Target, the doublecortin domain of mouse doublecortin domain-containing protein 2C: KTILVYRNGDQFYVGRKFVFSRRRVANFEALLEQLTEQVEVPFGVRRLYTPTRGHPVLGLDALQTGGKYVAAGRERFKKLDYI

Starting antibody Fv, with heavy and light chains each numbered sequentially: VH: EVQLVESGGGLVQPGGSLRLSCAASGFTFSKYAMNWVRQAPGKGLEWVGEIYPKKYSYTTHYAESVKGRFTISRDDSKNSLYLQMNSLKTEDTAVYYCARLDYTKTSSGRWLVYMDPWGQGTTVTVSS VL: DIVMTQTPLSLSVTPGQPASISCKSSQSVEYSGGSTALNWVLQKPGQSPQRLIYEASKRASGVPDRFSGSGSGTDFTLKISRVEAEDVGVYYCMQAYELTTFGQGTKLEIK

The two are predicted to dock like this:
Amino acid sequence: KTILVYRNGDQFYVGRKFVFSRRRVANFEALLEQLTEQVEVPFGVRRLYTPTRGHPVLGLDALQTGGKYVAAGRERFKKLDYI
Amino acid sequence: EVQLVESGGGLVQPGGSLRLSCAASGFTFSKYAMNWVRQAPGKGLEWVGEIYPKKYSYTTHYAESVKGRFTISRDDSKNSLYLQMNSLKTEDTAVYYCARLDYTKTSSGRWLVYMDPWGQGTTVTVSS
Amino acid sequence: DIVMTQTPLSLSVTPGQPASISCKSSQSVEYSGGSTALNWVLQKPGQSPQRLIYEASKRASGVPDRFSGSGSGTDFTLKISRVEAEDVGVYYCMQAYELTTFGQGTKLEIK
């Protein structure tokens, strides 16, 4: 699967393409750890949100190829024009 | 020994300003995020805000009660954390603690953040 | 903000008796992997706060085993199996799931 990931609270962050498969990523926690390395969120990526309404993404099965998501650390979702 | 020592507290009138300092020793200050937490007389603990290391562009976050009035900064060359307090109100009367944000990494790779150590506090009184 | 609600706000306990403190959060502070960003902090009279329990149930270094933490999701409990005079102080739960918030505190006194 291929997704675009934005950084919460940063309207000017250029979305980063992230490619993953169930073979390389066993669970949602492993995905968040890999995103942490690429997105540079303090204390790691803790949550993913939908970009417009800020709904939490709770598992790998909720991710769609071509989907856009906002990565957050300890702060709450901030509603911005990420895309 | 890891130590945090706050200073700069005192008596100030409403609308006034005050700057608090927190001197750190015994650890590599520049690598850690830092907090301010306050405690009004006879009341509980209230988080004031945090500042992250240079790696994260010194990003700050504030409680709503102080946003726009308080500014957290740091000087890594002096191992010092600062809290600039402007437009002070009587409800800002409190003991102000600095605390280091530390973490443990779980077996699942998650970062569990906590405060350790805490300083001994400095008292700010806002009264006419 | 995640609101942390403690009950009771004060306890008066005979030495040797158990004590129990409840902490409820307005939303889950548990990560999907089961790790919980819930800490307990103790402030003894005249002292700075100190870490007591982290990850809901793990004792910090030097904390006696009469202290235990439990719970998940939104409901957490701190128990002291046999209260001693040195346990007096104010106990706070706090969450670090999002930007930090504290409970109101529970004052523990000896009768």
């Amino acid at each position: 699967k291929t997704i675009l990931v934005y950084r919460n609270g940063d309207q000017f962050y250029v979305g980063r393409k992230f490619v993953f498969s169930r073979r390389r990523v066993a669970n949602f926690e492993a995905l968040l750890e890999q995103l942490t390395e690429q997105v540079e969120v303090p204390f790691g990526v803790r949550r993913l949100y939908t970009p417009t309404r800020g709904h939490p993404v709770l598992g790998l099965d909720a991710l769609q190829t071509g989907g856009k998501y906002v990565a957050a650390g300890r702060e709450r979702f901030k509603k911005l024009d990420y895309i | 020994e890891v130590q945090l020592v706050e200073s700069g507290g005192g008596l100030v009138q409403p609308g006034g300003s005050l700057r608090l300092s927190c001197a750190a020793s015994g650890f590599t200050f520049s690598k850690y995020a830092m907090n301010w937490v306050r405690q009004a007389p006879g009341k509980g603990l209230e988080w004031v805000g945090e500042i992250y290391p240079k790696k994260y562009s010194y990003t700050t976050h504030y409680a709503e009660s102080v946003k726009g009035r308080f500014t957290i900064s740091r000087d890594d060359s002096k191992n010092s954390l600062y809290l600039q307090m402007n437009s002070l109100k009587t409800e800002d009367t409190a003991v102000y603690y600095c605390a280091r944000l530390d973490y443990t990494k779980t077996s699942s790779g998650r970062w569990l953040v906590y405060m350790d150590p805490w300083g001994q506090g400095t008292t700010v009184t806002v009264s006419s | 903000d995640i609101v942390m609600t403690q009950t009771p706000l004060s306890l008066s306990v005979t030495p040797g008796q158990p004590a129990s403190i409840s902490c409820k959060s307005s939303q889950s502070v548990e990560y999907s992997g089961g790790s919980t960003a819930l800490n307990w902090v103790l402030q003894k009279p005249g002292q700075s706060p100190q870490r007591l329990i982290y990850e809901a149930s793990k004792r910090a270094s030097g904390v006696p085993d009469r202290f235990s933490g439990s719970g998940s999701g939104t409901d957490f409990t701190l128990k002291i199996s046999r209260v001693e005079a040195e346990d007096v102080g104010v106990y706070y739960c706090m969450q670090a799931y999002e930007l930090t918030t504290f409970g109101q505190g529970t004052k523990l006194e000896i009768k």

All structures and binding outcomes are computed predictions, not measurements.

## Mutant 1

Given heavy p.Glu50Gln + light p.Tyr97Gln + light p.Glu98Thr + light p.Leu99Tyr, the mutant was expected to bind as poorly as its parent, the starting design. The mutations removed negative charges from CDR-H2 and CDR-L3, but neither antibody could be placed reliably on the target.

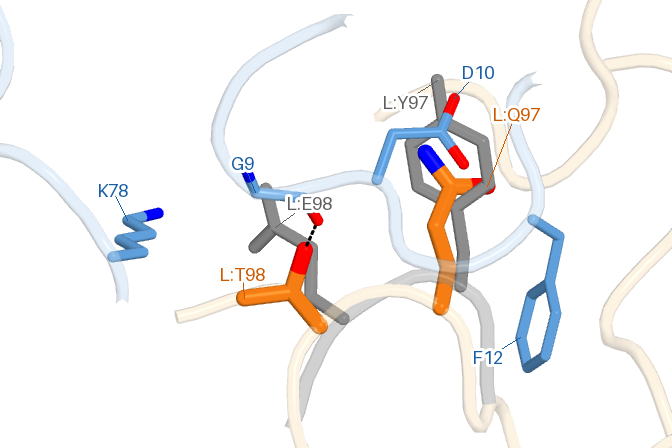
Light p.Tyr97Gln + p.Glu98Thr, with the parent overlaid on the new pose, showing old side chains in gray, new ones in orange and target Asp10, Phe12 and Lys78 in blue. Each close-up shows one of several predicted models, with close polar atoms joined by dashes; the description keeps to bonds found in a majority of the models.

## Mutant 2

The light p.Gly33Asn + p.Ala96Ile + p.Tyr97Phe + p.Glu98Asp mutant was predicted to bind as poorly as the parent. These CDR-L1 and CDR-L3 changes, which kept an acid at light position 98, yielded no dependable pose. The starting design remained the parent.

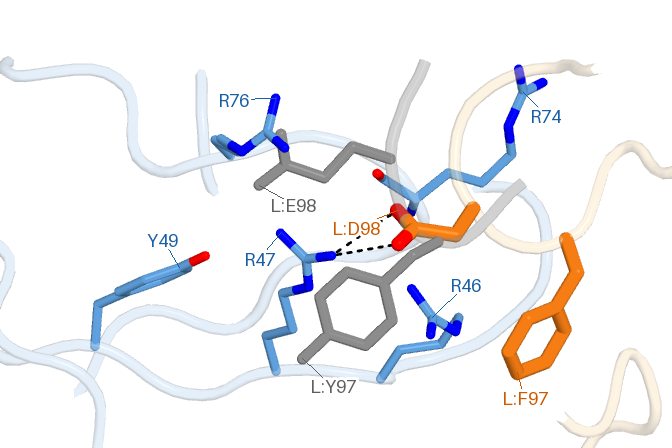
Light p.Glu98Asp + p.Tyr97Phe with target Arg46, Arg47, Arg74 and Arg76.

## Mutant 3

Adding heavy p.Val113Leu + light p.Tyr97Phe + light p.Glu98Ala was predicted to make binding far tighter. A defined pose emerged, with heavy Leu113 in CDR-H3 resting against target Phe43 and Arg74. In CDR-L3, light Phe97 packed against target Arg46 and hydrogen-bonded to it through the backbone, while the light Ala98 backbone bonded to target Arg74. Leucine's longer reach and alanine's small size may have helped the loops settle, although no mutation was tested alone. This mutant became the parent.

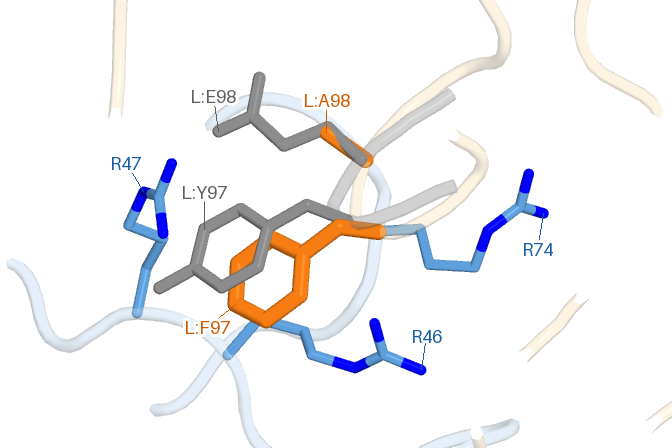
Light p.Tyr97Phe + p.Glu98Ala with target Arg46, Arg47 and Arg74, the parent overlaid on the new pose.

## Mutant 4

For heavy p.Ala33Leu + light p.Gly33Lys, the prediction was essentially unchanged binding. In CDR-H1, heavy Leu33 lay against target Phe43 as alanine had, suggesting room for a larger nonpolar group. Light position 33 made no lasting contact as either glycine or lysine. The parent was kept.

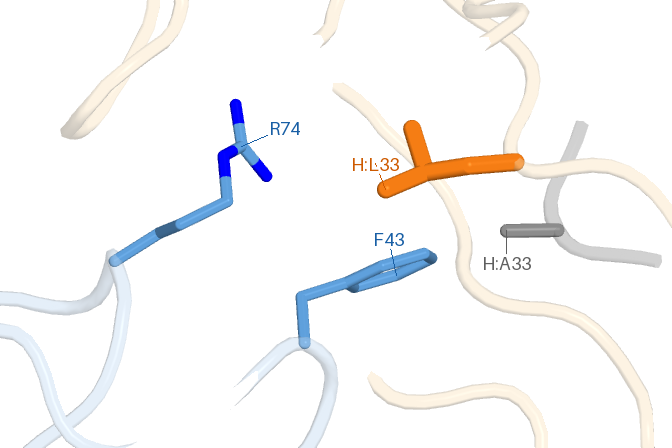
Heavy p.Ala33Leu with target Phe43 and Arg74.

## Mutant 5

Given heavy p.Ala33Leu + light p.Tyr31Glu + light p.Ala96Leu, binding was expected to fall far short of the parent's. Heavy Leu33 still met target Phe43, and light Glu31 replaced tyrosine's hydrogen bond to target Arg46 with a salt bridge. Light Leu96, however, only grazed target Arg74, to which the alanine backbone had bonded, and heavy Tyr52 and Leu113 also lost their hold on that arginine. Bulk at light position 96 may have disturbed the fit around it.

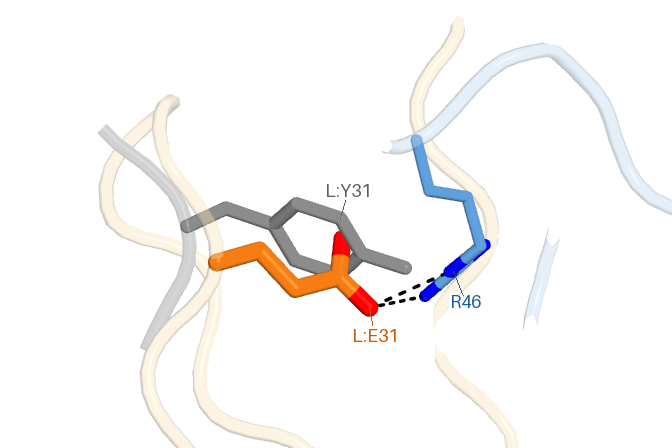
Light p.Tyr31Glu with target Arg46, the parent overlaid on the new pose.

## Mutant 6

The heavy p.Tyr52Phe + light p.Ser32Gly + light p.Phe97Leu + light p.Leu99Thr mutant was predicted to bind far less strongly. No reliable pose remained. The mutations removed the hydroxyls of heavy Tyr52 and light Ser32, residues that had hydrogen-bonded to target Arg74 and Glu33, respectively. They also shrank the CDR-L3 side chains lying against target Arg46 and Arg74. Any of these losses could have contributed.

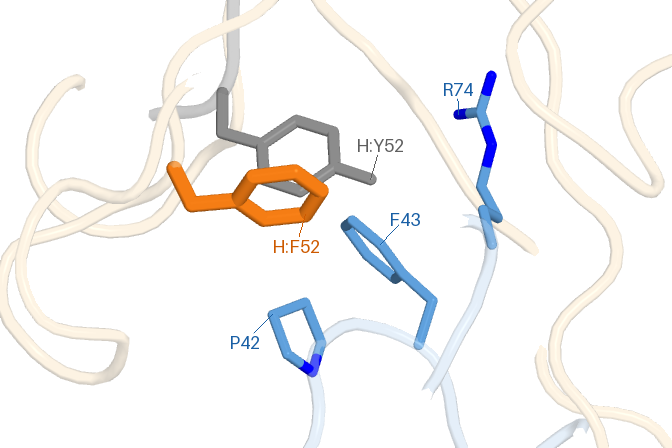
Heavy p.Tyr52Phe with target Pro42, Phe43 and Arg74.

## Mutant 7

Adding heavy p.Ala33Leu + heavy p.Asp102Asn + light p.Ala96Leu was expected to weaken binding. The pose shifted, and heavy position 33 left target Phe43. Light position 96 and heavy Tyr52 again lost their hydrogen bonds to target Arg74. Because heavy Leu33 had been tolerated in mutant 4 and heavy position 102 made no stable contact, light Leu96 was the likeliest cause.

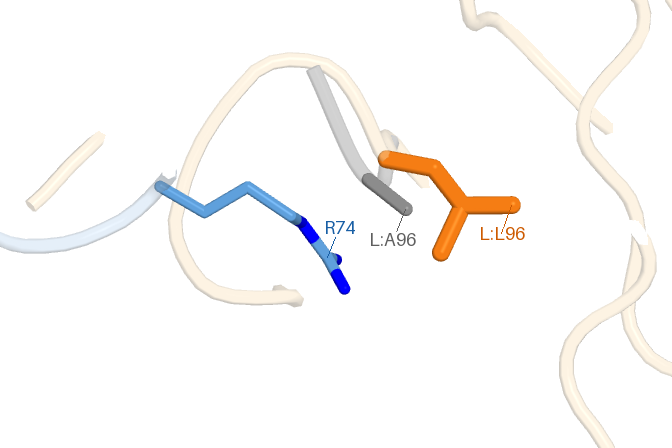
Light p.Ala96Leu with target Arg74, the parent overlaid on the new pose.

## Mutant 8

For heavy p.Asp102His + light p.Tyr31Phe, the computed result was about the same binding. Light Phe31 gave up tyrosine's hydrogen bond to target Arg46 but kept the packing, and heavy position 102 stayed unengaged. The hydroxyl appeared dispensable, although new bonds elsewhere, including one from heavy Ser108 to target Glu33, may have compensated. Neither mutation was carried forward.

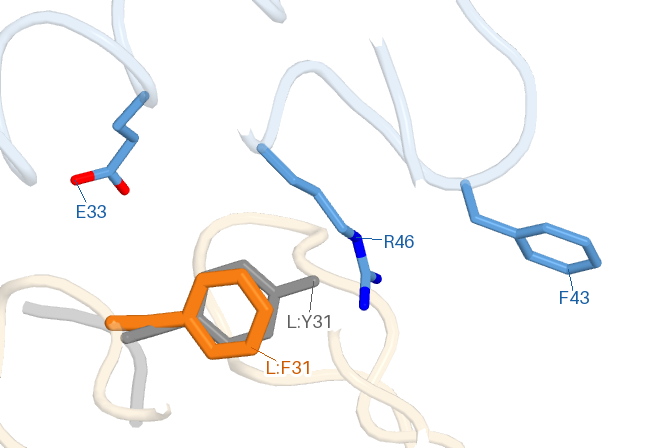
Light p.Tyr31Phe with target Glu33, Phe43 and Arg46.

## Mutant 9

Given light p.Phe97Glu + p.Ala98Gln + p.Thr100Asp, binding was expected, with some doubt, to fall short of the parent's. Light Glu97 formed salt bridges with target Arg46 and Arg47, and light Asp100 replaced a hydrogen bond to target Arg74 with a salt bridge. However, aromatic packing against target Arg46 disappeared, as did the backbone bond from light position 98 to target Arg74. Charge pairing apparently did not repay those losses.

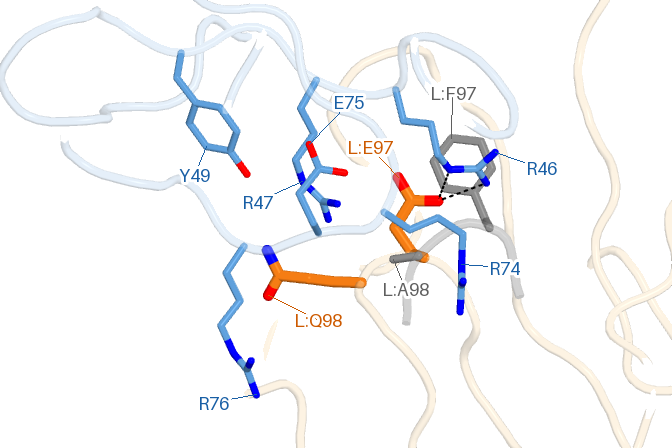
Light p.Phe97Glu + p.Ala98Gln with target Arg46, Arg47, Arg74 and Arg76.

## Mutant 10

The heavy p.Ala33Leu + heavy p.Asp102Asn + heavy p.Thr104Trp + light p.Tyr31Leu mutant was predicted to bind less strongly. Light Leu31 kept the packing against target Arg46 without the hydrogen bond, and heavy positions 102 and 104 made no lasting contact before or after. Heavy Leu33 only brushed target Phe43, while heavy Trp111 and Leu113 lost their packing against it. Other heavy residues met that ring instead, perhaps less effectively.

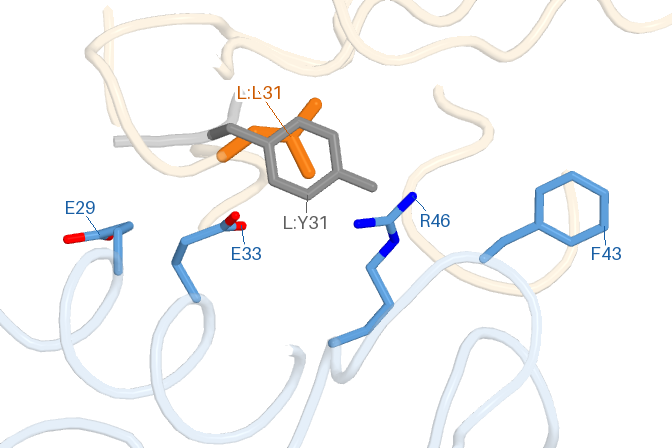
Light p.Tyr31Leu with target Glu29, Glu33, Phe43 and Arg46.

## Mutant 11

Adding heavy p.Glu50Trp + light p.Tyr31Ile + light p.Ser32Arg + light p.Phe97Ile was predicted to make binding far weaker. The antibody could no longer be placed with confidence. Tryptophan could not reproduce the salt bridge from heavy Glu50 to target Arg74, and the isoleucines removed the rings beside target Arg46. Light Ser32 had fitted against target Glu29 and Glu33, where arginine may have been too large despite its complementary charge. The individual effects were not separated.

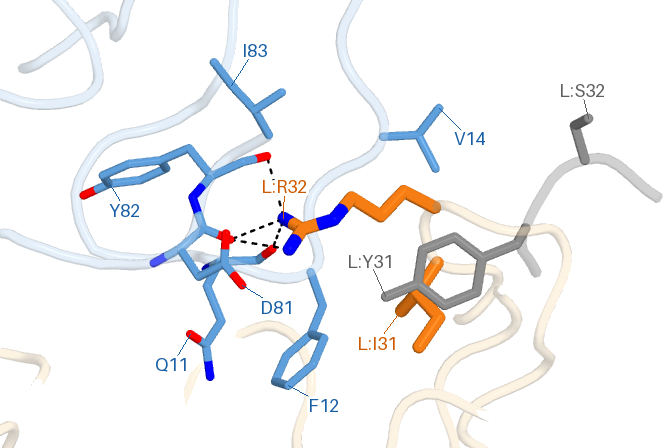
Light p.Ser32Arg + p.Tyr31Ile with target Gln11, Phe12, Asp81 and Tyr82, the parent overlaid on the new pose.

## Mutant 12

For light p.Ala96Asp + p.Ala98Tyr + p.Leu99Glu, predicted binding was probably poorer. Each position kept its backbone bond to target Arg74. Light Tyr98 added a hydrogen bond to target Arg47, and light Glu99 a salt bridge to target Arg76. Lost packing, of light position 99 against target Arg74 and light Phe97 against target Arg46, may have outweighed these gains.

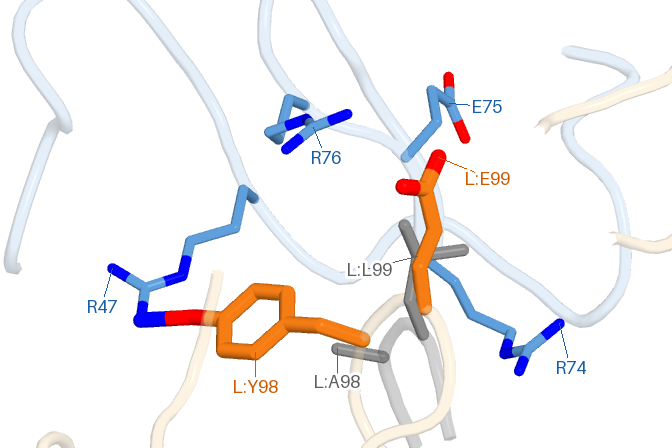
Light p.Leu99Glu + p.Ala98Tyr with target Arg47, Arg74, Glu75 and Arg76.

## Mutant 13

Given light p.Gly33Asn + p.Ala96Leu + p.Ala98Asp, the mutant was expected to fall far below the parent in binding. No credible pose was found. Light Gly33 had made no stable contact, whereas both alanines had bonded to target Arg74 through their backbones. The result fitted crowding by light Leu96, though the other mutations could have contributed.

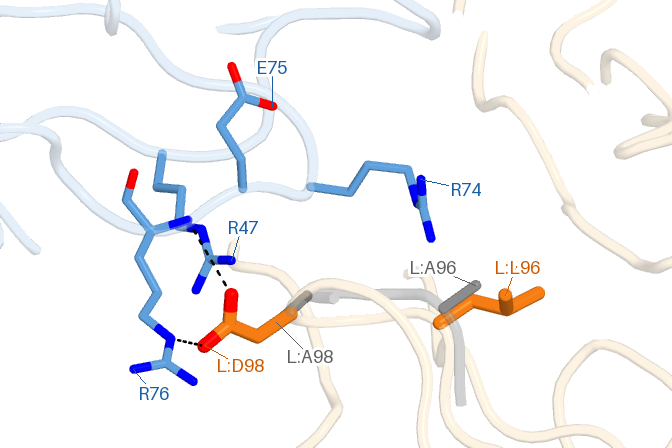
Light p.Ala98Asp + p.Ala96Leu with target Arg47, Arg74 and Arg76, the parent overlaid on the new pose.

## Mutant 14

The heavy p.Trp111Val + light p.Ala98Glu + light p.Leu99Gln mutant was predicted to bind less strongly. Heavy Trp111 had covered target Phe43 and Gly44, whereas valine offered only a backbone bond to target Arg46. Light Gln99 kept leucine's backbone bond to target Arg74 but not its packing. The loss of nonpolar contact plausibly outweighed a new salt bridge from light Glu98 to target Arg47.

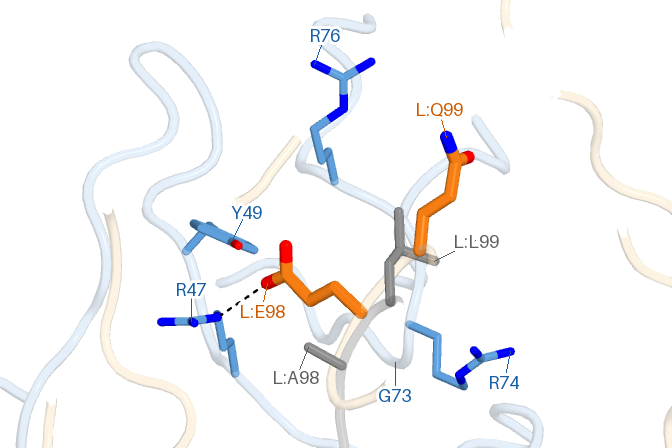
Light p.Ala98Glu + p.Leu99Gln with target Arg47, Tyr49, Arg74 and Arg76.

## Mutant 15

Adding heavy p.Thr106Ser + light p.Ala98Glu was expected to make little difference to binding. Heavy position 106, previously unengaged, just reached target Glu29. Light Glu98 kept the backbone bond to target Arg74 and gained salt bridges to target Arg47 and Arg76, while light Ala96 lost its bond to target Arg74. That loss, or the cost of stripping water from charged groups, may have offset the gains. Mutant 3 remained the parent.

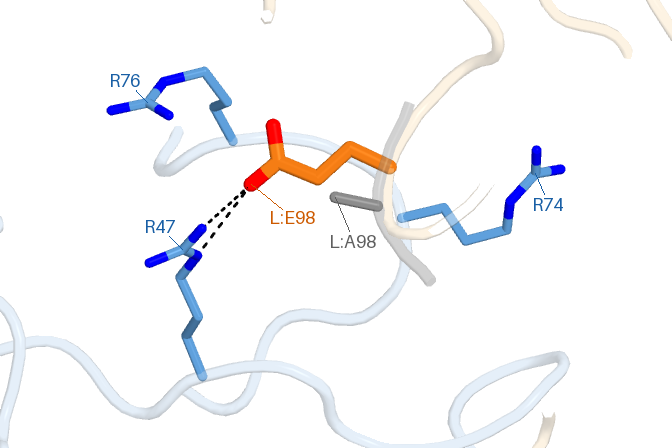
Light p.Ala98Glu with target Arg47, Arg74 and Arg76.

## Mutant 16

For heavy p.Arg110Tyr + light p.Ala96Gln + light p.Ala98Glu, the prediction was poorer binding. Despite lying near the like-charged target Arg46, heavy Arg110 had formed a salt bridge with target Glu33 and bonded to the target Val45 backbone. Tyrosine engaged target Glu29 instead. Light Gln96 and Glu98 turned from target Arg74 to target Arg46 and Arg76, respectively, and light Phe97 lost target Arg46. Either loop could have been responsible.

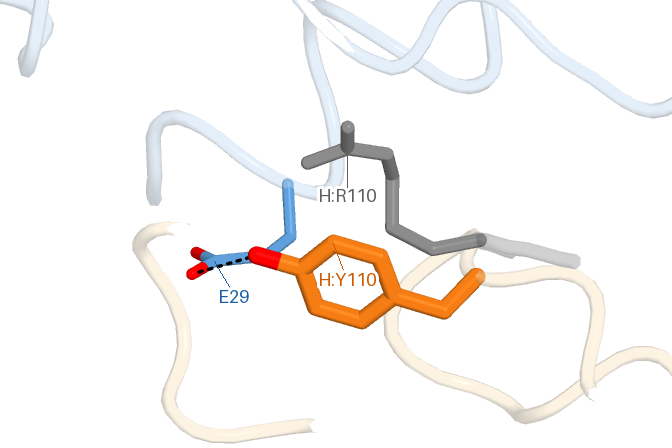
Heavy p.Arg110Tyr with target Glu29, the parent overlaid on the new pose.

## Mutant 17

Given heavy p.Ala33Leu + heavy p.Ser57Lys + light p.Glu30Leu + light p.Tyr31Glu, the mutant was expected to surpass the parent in binding. Light Glu30 had only skimmed target Glu29, whereas leucine packed against it, possibly relieving repulsion between the acids. Light Glu31 exchanged tyrosine's hydrogen bond and packing with target Arg46 for a salt bridge. Heavy Leu33 stayed against target Phe43, and heavy position 57 remained out of steady contact.

No single mutation could be credited, but the presence of heavy Leu33 and light Glu31 here further implicated light Leu96 in mutant 5. Mutant 17 became the parent.

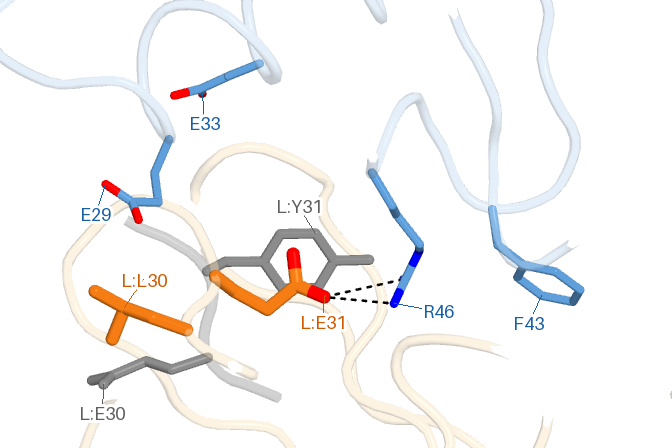
Light p.Tyr31Glu + p.Glu30Leu with target Glu29, Glu33, Phe43 and Arg46.

## Mutant 18

The heavy p.Leu33Asp + light p.Glu31Asn + light p.Ala98Glu mutant was predicted to bind less strongly than the new parent. It adopted a different pose, in which heavy Asp33 gave up target Phe43 and paired with target Arg46, formerly the partner of light Glu31. Light Asn31 bonded to target Arg47, and light Glu98 traded the backbone bond to target Arg74 for packing against target Arg76. Placing an acid at a nonpolar contact may have driven the rearrangement.

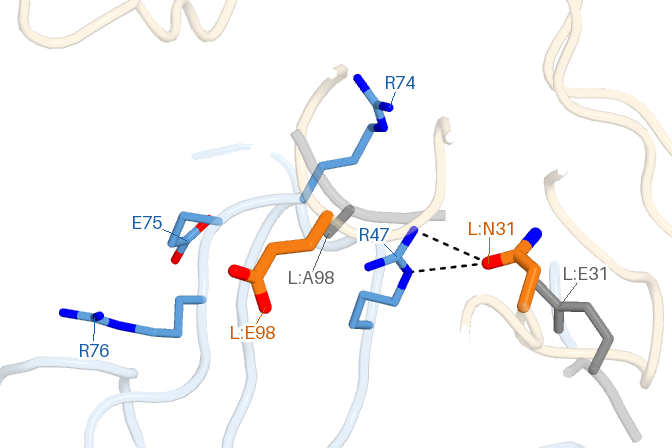
Light p.Ala98Glu + p.Glu31Asn with target Arg47, Arg74 and Arg76, the parent overlaid on the new pose.

## Mutant 19

Adding heavy p.Leu113Phe + light p.Phe97Tyr was predicted to tighten binding. Heavy Phe113 kept leucine's contacts with target Phe43 and Arg74, and its ring may have better suited their flat aromatic and guanidinium groups. Light Tyr97, a return to the starting residue, preserved phenylalanine's contacts with target Arg46 and added a hydrogen bond from its hydroxyl to that residue's backbone. Either or both could have supplied the gain, and both were kept.

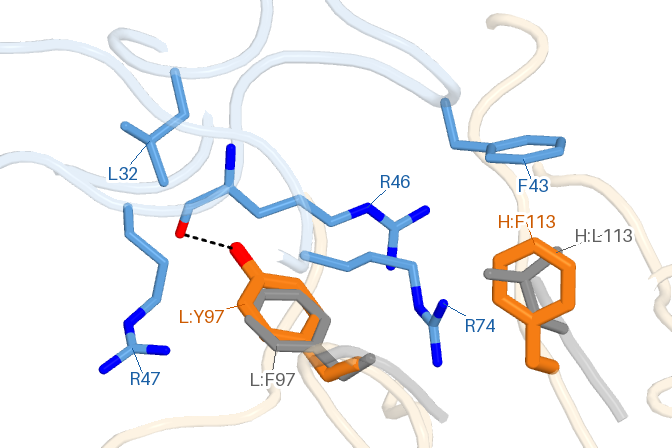
Light p.Phe97Tyr + heavy p.Leu113Phe with target Phe43, Arg46, Arg47 and Arg74.

## Final design

Mutant 19 was the best design, with a confidently modelled interface and far better predicted binding than the start. Its net mutations were heavy p.Ala33Leu + p.Ser57Lys + p.Val113Phe and light p.Glu30Leu + p.Tyr31Glu + p.Glu98Ala.

Final sequence: VH: EVQLVESGGGLVQPGGSLRLSCAASGFTFSKYLMNWVRQAPGKGLEWVGEIYPKKYKYTTHYAESVKGRFTISRDDSKNSLYLQMNSLKTEDTAVYYCARLDYTKTSSGRWLFYMDPWGQGTTVTVSS VL: DIVMTQTPLSLSVTPGQPASISCKSSQSVLESGGSTALNWVLQKPGQSPQRLIYEASKRASGVPDRFSGSGSGTDFTLKISRVEAEDVGVYYCMQAYALTTFGQGTKLEIK

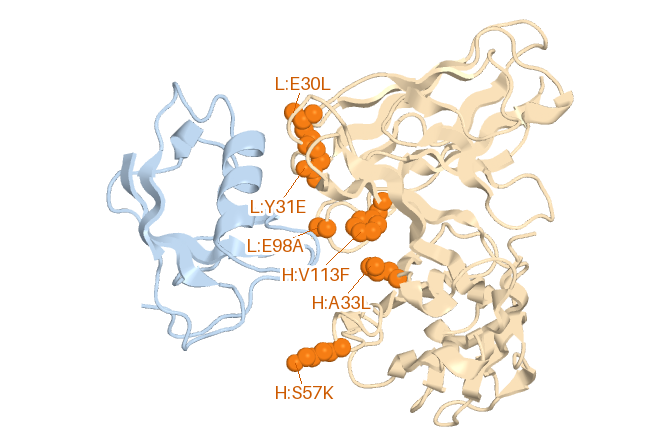
The final complex, with the target in pale blue, the binder in pale orange and side chains that differ from the start as orange spheres.

## What the predictions favored

The predictions favored nonpolar and aromatic side chains around target Phe43, supplied by heavy Leu33, Tyr52, Tyr56, Trp111 and Phe113. Target Arg74 was best held by an acid at heavy position 50, the hydroxyl of heavy Tyr52, packing from heavy Phe113 and light Leu99, and the backbones of light Ala96, Ala98 and Leu99. Target Arg46 was suited by an aromatic ring at light position 97. Along the target helix bearing Glu29, Glu33 and Thr36, the best design used uncharged light Leu30 and Ser32, with hydrogen bonds from heavy Ser108 and Arg110. Light position 31 accommodated tyrosine, phenylalanine or glutamate.

Although mutations were always tested in combination, the predictions argued against enlarging light Ala96, placing an acid at heavy position 33, making light position 99 polar, removing the ring at light position 97, or replacing heavy Glu50, Tyr52, Arg110 or Trp111. Despite the site's many arginines, no mutant that added an acid to CDR-L3 improved predicted binding. Close packing and backbone hydrogen bonds were favored there over extra salt bridges.